Client: What is the target, and where does the binder sit on it?

Consultant: It is a coil containing protein from unclassified Caudoviricetes. The site is a patch of strands and neighbouring loops, where an 86-residue minibinder pairs a strand with the target's and adds a helix on either side. All structures and outcomes here come from computation, not experiment.

Client: The target sequence is: MASKLIKGNINLKLTLENSQVGDVIYLEAEDLTKFNDVMKQVSSYASRAKIKVKQTAFKGLSNNDQLIKISKVEIISK

The starting binder, our first parent, is: SDLSEADKKKLRSMVSVIQKLSKEDGKPYPVAVYIDPKKNEPFALTGKEDIEELKKTLSEFQGKSYSPDRIIAGIKDEKELEKFLN

In silico complex, binder last:
Amino acid sequence: MASKLIKGNINLKLTLENSQVGDVIYLEAEDLTKFNDVMKQVSSYASRAKIKVKQTAFKGLSNNDQLIKISKVEIISK
Amino acid sequence: SDLSEADKKKLRSMVSVIQKLSKEDGKPYPVAVYIDPKKNEPFALTGKEDIEELKKTLSEFQGKSYSPDRIIAGIKDEKELEKFLN
Repeated sequence: MASKLIKGNINLKLTLENSQVGDVIYLEAEDLTKFNDVMKQVSSYASRAKIKVKQTAFKGLSNNDQLIKISKVEIISK
Repeated sequence: SDLSEADKKKLRSMVSVIQKLSKEDGKPYPVAVYIDPKKNEPFALTGKEDIEELKKTLSEFQGKSYSPDRIIAGIKDEKELEKFLN
């Protein structure tokens, strides 16, 4: 089981395809207005690849007083 | 508390900003905080009632980029914050 932190632009399809069951991937949106899109993209790609994921949203604050949202993506089955 | 005065100011500022931003979404507590005096990127995580879940998630999110002087703490409410800062 491994944890990965991914910020910014990623190849989500490739990341999910290369994942293993039990992997945890943390995704931070570039801004808060895109967070729901990030979660929807994860669900869409996972569904197309027949990968079951569990996403849990968290709210965070960085040193620059930037509110961020993080999706914790758990790979349940492949 | 083992925090320096500079670290205490950062923590107080972070909690204050979380309180401001959480007015629309409810409570700023519990909050988990990560402070690494060798990195200028402290971080806080909230939005869940389970403080141990917040601490674990924060630790995993920050990864292995840490120093032996790092602090990961869960703060349940304002009373606990004051104890942590003193």

What holds them together?

Consultant: Binder A44 and T46 pair their backbones with target L61 and K59, while binder F43 lies against target G60, L61, S62, I68 and I70. The binder's first helix covers target L61 and L67, and its D25 forms a salt bridge with target K59. Its second helix covers target L5, Y26, F58 and I70.

Client: Is binding impaired by mutating the binder with P42F, T46I, L54I and T57I?

Consultant: Yes, it is predicted to be severely impaired, and no reliable pose emerges. In the parent, binder L54 and T57 rest on target F58, and T46 pairs with target K59. The isoleucines may fit poorly there, but the mutations cannot be judged separately.

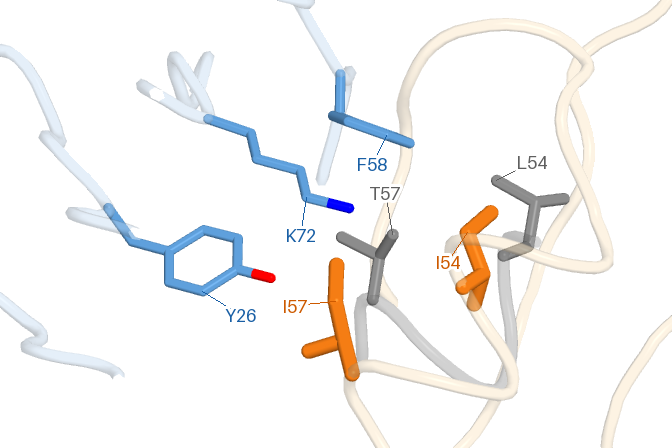
T57I and L54I, overlaid on the parent's pose near target Y26, F58 and K72, with old side chains gray, new ones orange and target residues blue. Throughout, dashed lines are the polar contacts of just the one model drawn; some don't hold up in repeat predictions, and the text doesn't count them.

Client: What are L21A, P42N, E60D and F61M likely to do to binding?

Consultant: Likely enhance it, so this variant becomes the parent. The shorter binder D60 keeps the hydrogen bond to target Y26 and adds one to S3. Binder M61 stays on target Y26 but lacks the phenylalanine's contacts with L5 and I70, and binder A21 only grazes target L67. The new polar contact may help, though the reduced packing leaves the gain partly unexplained.

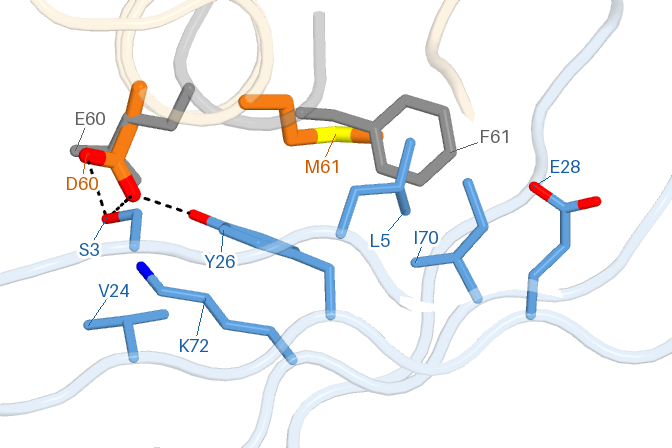
F61M and E60D among target S3, L5, Y26 and I70.

Client: Choose one label for N42H with Q62L: beneficial, detrimental or neutral.

Consultant: Beneficial, by prediction, and both carry forward. Binder H42 makes a hydrogen bond involving backbone with target N63, which the asparagine hardly reaches. Binder L62 only brushes target A2 and S3, and binder E49 gains packing against target F58. A better anchored strand is a plausible reason.

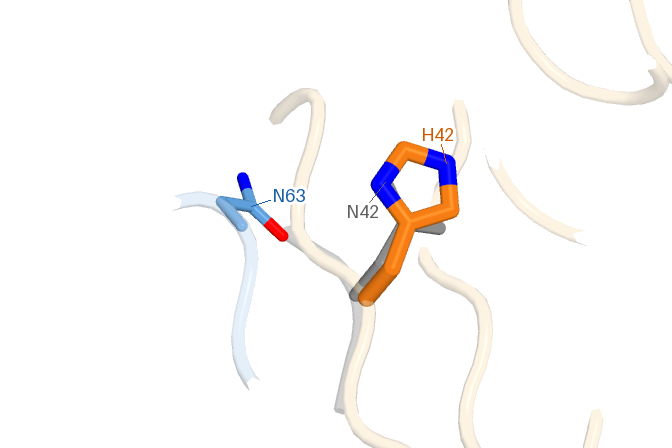
N42H beside target N63.

Client: Do F43I, T46I and E49G give better affinity than the parent has?

Consultant: No, far poorer predicted affinity, with no dependable placement. The parent's F43 spreads its ring over target G60, S62, I68 and I70, which isoleucine probably cannot match. Glycine also removes the binder side chain that lies on target F58 and pairs with K72.

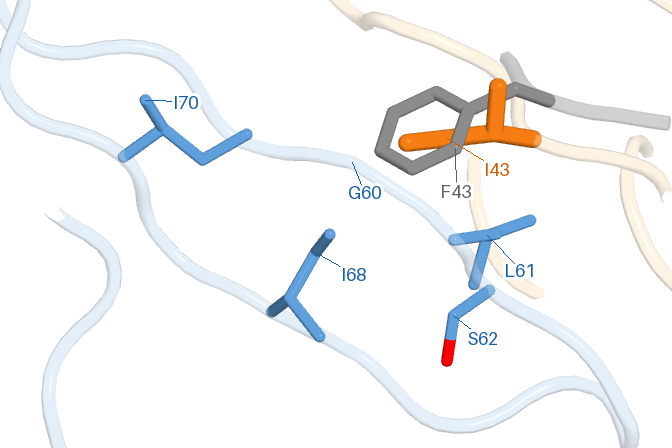
F43I against target G60, L61, S62, I68 and I70.

Client: Tell me if M14F, T46I and L62S compromise binding.

Consultant: Yes, modelled binding is badly compromised and the pose is uncertain. Binder M14 rests on target L61, where a rigid ring may not fit. Every variant with T46I so far loses its pose, which casts suspicion on that mutation without isolating it.

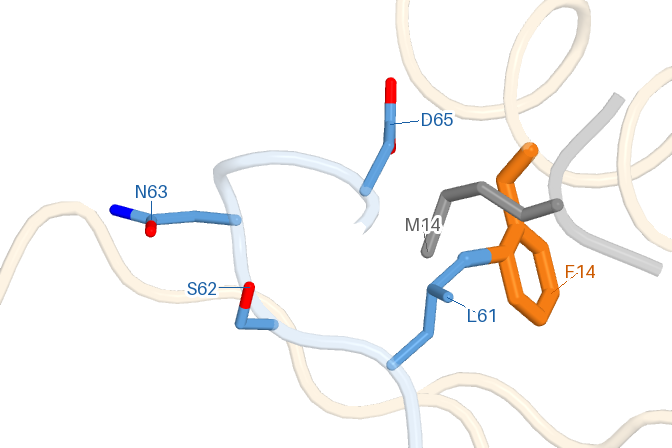
M14F near target L61, S62, N63 and D65.

Client: Is binding lower or higher after E41L, L45Y and G63I?

Consultant: Much lower in the prediction, which finds no convincing complex. Binder L45 sits against target F58, and tyrosine may be too large or polar there. Binder E41 and G63 are peripheral, although replacing a loop glycine could strain the binder itself.

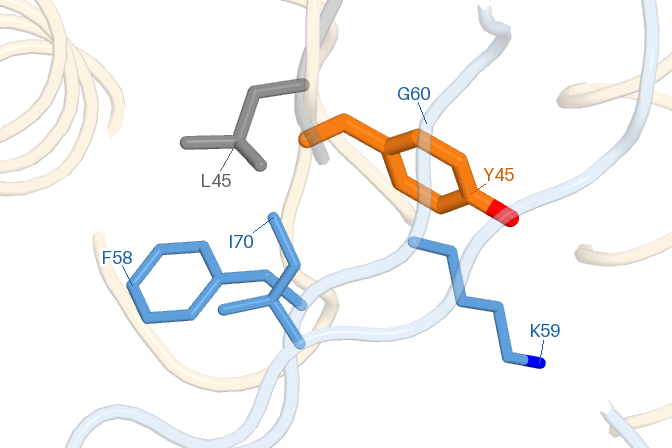
L45Y beside target F58, K59, G60 and I70.

Client: Is binding impaired by G47Y, M61G and L62A?

Consultant: Yes, heavily, according to the prediction, and the binder has no clear placement. In this parent, binder M61 packs against target L5, Y26 and I70 and makes backbone hydrogen bonds with S3 and K4. Glycine removes that side chain and may loosen the helix, while tyrosine may crowd the binder loop near target F58.

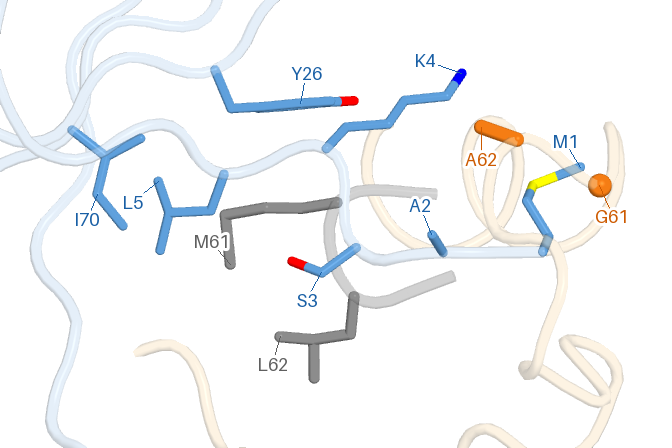
M61G and L62A, overlaid on the parent's pose, with target M1 through L5, Y26 and I70.

Client: What are H42F, T57I and D60V likely to do?

Consultant: Likely diminish binding greatly. Binder I57 still touches target Y26 and F58 but lacks threonine's hydrogen bond to K72. Binder V60 gives up the salt bridge to target K4 and the hydrogen bond to Y26. These polar losses seem to outweigh binder F42's added backbone pairing with target N63.

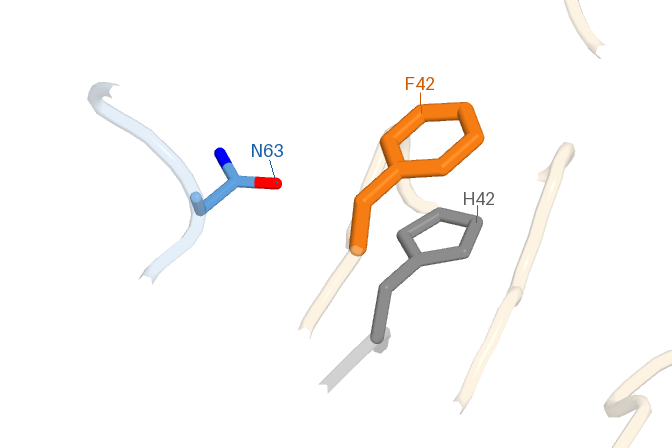
H42F next to target N63.

Client: Are M14V, I18S, E41Q and T57Y together beneficial, detrimental or neutral?

Consultant: Strongly detrimental, as computed, with no trustworthy pose. Binder M14 and I18 cover target K59 through L61, and smaller side chains probably leave gaps. Tyrosine may also overfill the space that binder T57 occupies among target Y26, F58 and K72.

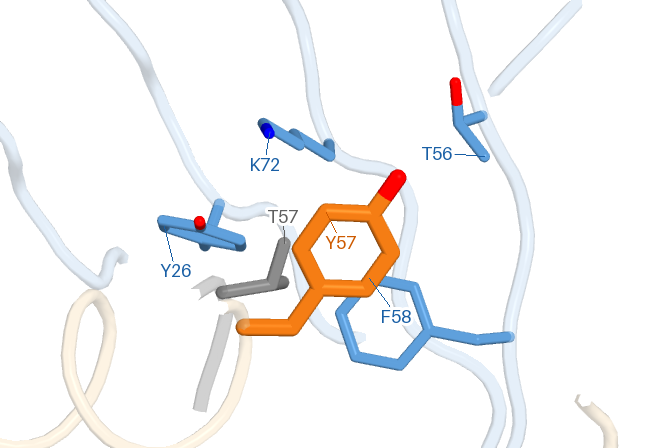
T57Y among target Y26, T56, F58 and K72.

Client: Do G47A and M61F give better affinity than the parent has?

Consultant: No, poorer predicted affinity. Binder A47 gains packing on target F58, but binder F61 loses methionine's contact with target L5 and the backbone bonds with S3 and K4. The salt bridge from binder E49 to target K72 also disappears. Either mutation could be responsible.

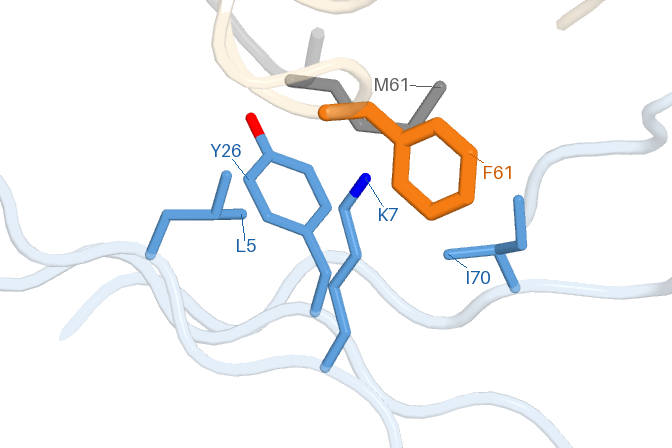
M61F near target L5, K7, Y26 and I70.

Client: Tell me if V17T, N40G and H42R compromise binding.

Consultant: They don't; they strengthen predicted binding, and this variant is the new parent. Binder R42 adds backbone-to-backbone pairing with target N63. Binder G40 keeps its hydrogen bond to that residue without a side chain, and binder T17 stays on target L61, as the similarly shaped valine does. Longer strand pairing may explain the gain, but F42 makes the same pairing in a much poorer variant, so it is no guarantee.

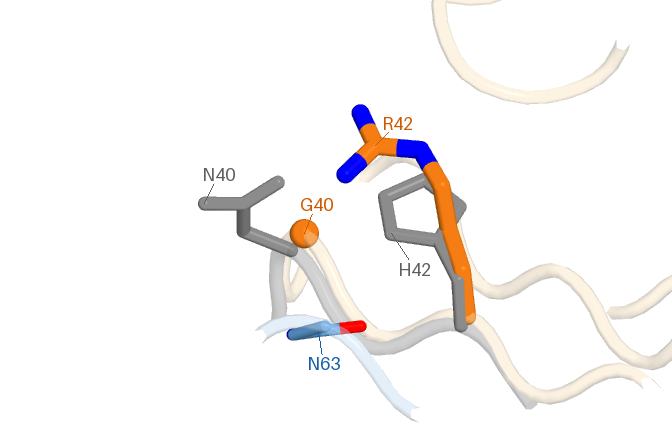
H42R and N40G beside target N63.

Client: Is binding lower or higher after D25E, R42I, E49A and M61F?

Consultant: Far lower, as modelled. Binder I42 preserves the strand pairing, but E25 and A49 lose the salt bridges to target K59 and K72, respectively. Binder F61 shifts from target Y26 toward E28 and I68, dropping the backbone bonds with S3 and K4. The lost polar contacts probably add up.

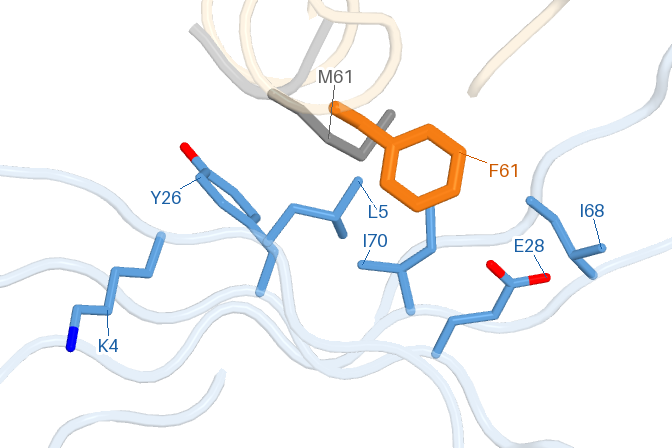
M61F among target K4, L5, Y26, E28, I68 and I70.

Client: Is binding impaired by D25E with M61L?

Consultant: Yes, the predicted loss is large, even though binder E25 forms salt bridges with target K59 and K69. The new leucine still packs against target L5, Y26 and I70, but the backbone bonds with S3 and K4 vanish, as does binder D60's salt bridge to target K4. Hydrophobic packing alone seems insufficient here.

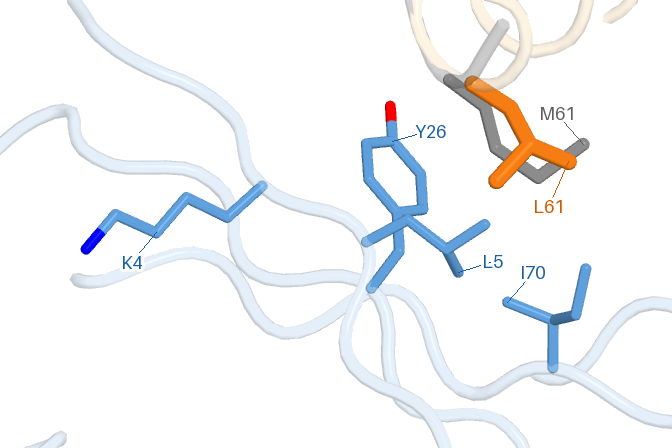
M61L near target K4, L5, Y26 and I70.

Client: What is I51P with M61L likely to do?

Consultant: Likely diminish binding, though less sharply. Binder position 51 makes no lasting target contact with either side chain. Leucine again keeps the packing while those backbone bonds and the salt bridge to target K4 disappear. The repetition points toward M61L, although proline could also disturb the helix.

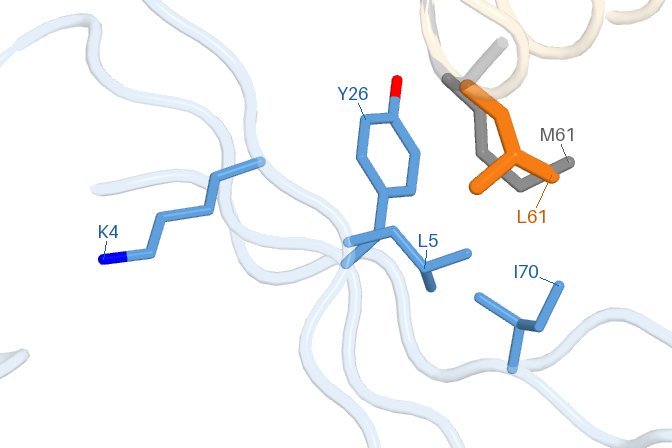
M61L with target K4, L5, Y26 and I70 around it.

Client: Choose a label for K10N, A44W, T46D and M61W: beneficial, detrimental or neutral.

Consultant: Detrimental, severely so in the prediction, and the pose is unresolved. Binder A44 and T46 form the heart of the strand pairing, which bulk or charge may disrupt. Asparagine cannot keep binder K10's salt bridge to target D65, and tryptophan may be too big for the methionine's site.

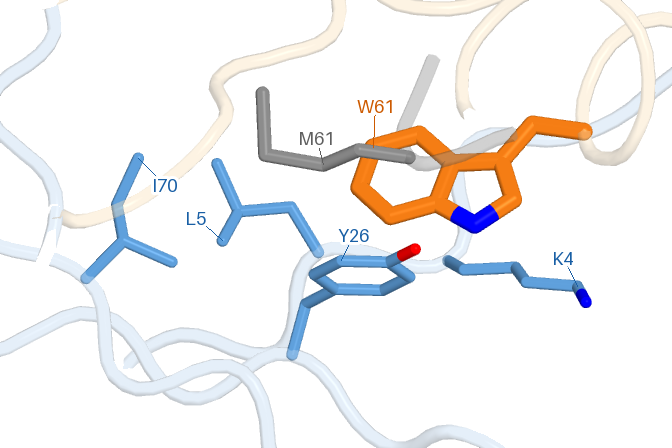
M61W, overlaid on the parent's pose, near target K4, L5, Y26 and I70.

Client: Do K10R, D25E, G47P and M61F give better affinity than the parent has?

Consultant: No, expected affinity is much poorer, with no credible pose from which to read contacts. The mutations alter the binder's salt bridge partners for target D65 and K59 and replace the methionine again. Proline may also distort the loop just after the paired strand.

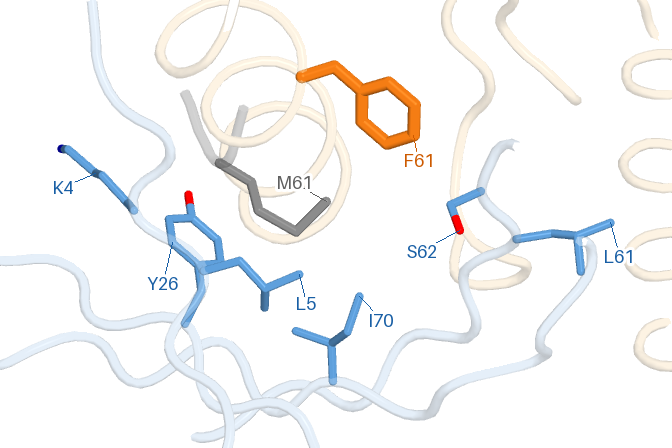
M61F, overlaid on the parent's pose, with target K4, L5, Y26 and I70.

Client: Tell me if K10R, G40N, E49G and M61F compromise binding.

Consultant: Yes, computed binding falls steeply. Binder N40 keeps the bond to target N63, but binder R10 loses target D65, and binder G49 loses target F58 and K72. Binder E53 also lets go of that lysine. Binder F61 retains its packing without the backbone bonds to target S3 and K4. Several of these losses probably contribute.

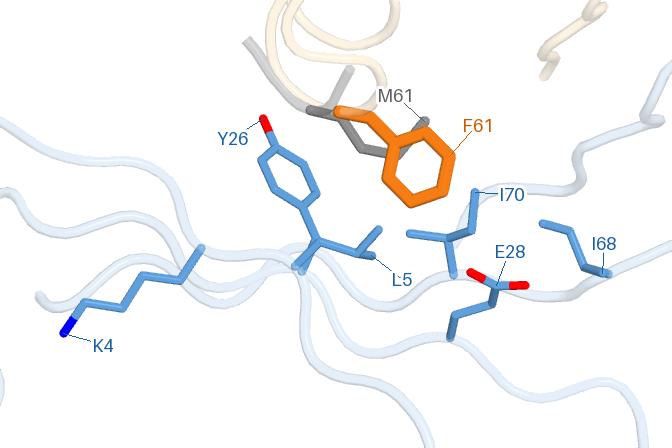
M61F beside target K4, L5, Y26, E28, I68 and I70.

Client: Which design is best overall?

Consultant: The one carrying V17T, L21A, N40G, P42R, E60D, F61M and Q62L relative to the start. Its predicted binding is far better than the starting binder's, and its interface is modelled with confidence. Its sequence is: SDLSEADKKKLRSMVSTIQKASKEDGKPYPVAVYIDPKKGERFALTGKEDIEELKKTLSDMLGKSYSPDRIIAGIKDEKELEKFLN

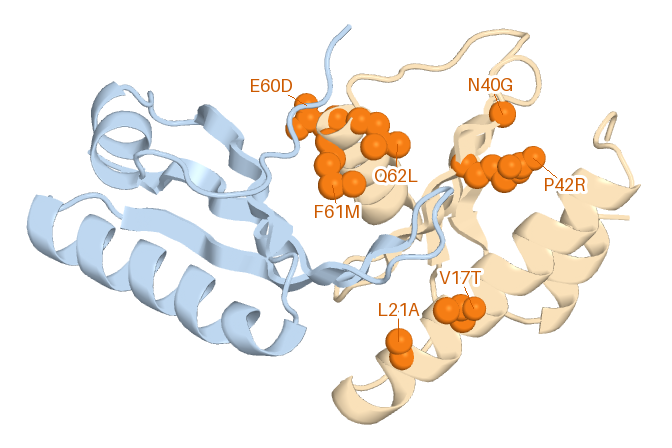
The final complex, with the target pale blue, the binder pale orange and side chains that differ from the start as orange spheres.

Client: So what does this target want from a binder?

Consultant: The predictions favor a strand whose positions 42, 44 and 46 pair with the backbones of target N63, L61 and K59. Around it they favor hydrophobic cover: an aromatic ring at binder 43, leucines at 45 and 54 on target F58, and binder M14 and I18 over target K59 through L61.

They also favor polar partners for the target's charges: binder D25 for target K59, binder E49, E53 and T57 for target K72, binder D60 for target K4, and binder K10 for target D65. At binder 61 they prefer methionine, whose flexibility may let it pack while the backbone engages target S3 and K4.

They disfavor variants that replace that methionine, strip the polar groups from binder 49, 57 or 60, change binder T46, or add bulk at binder 44, 45 or 47. Because every variant combines mutations, each single-position preference remains an inference.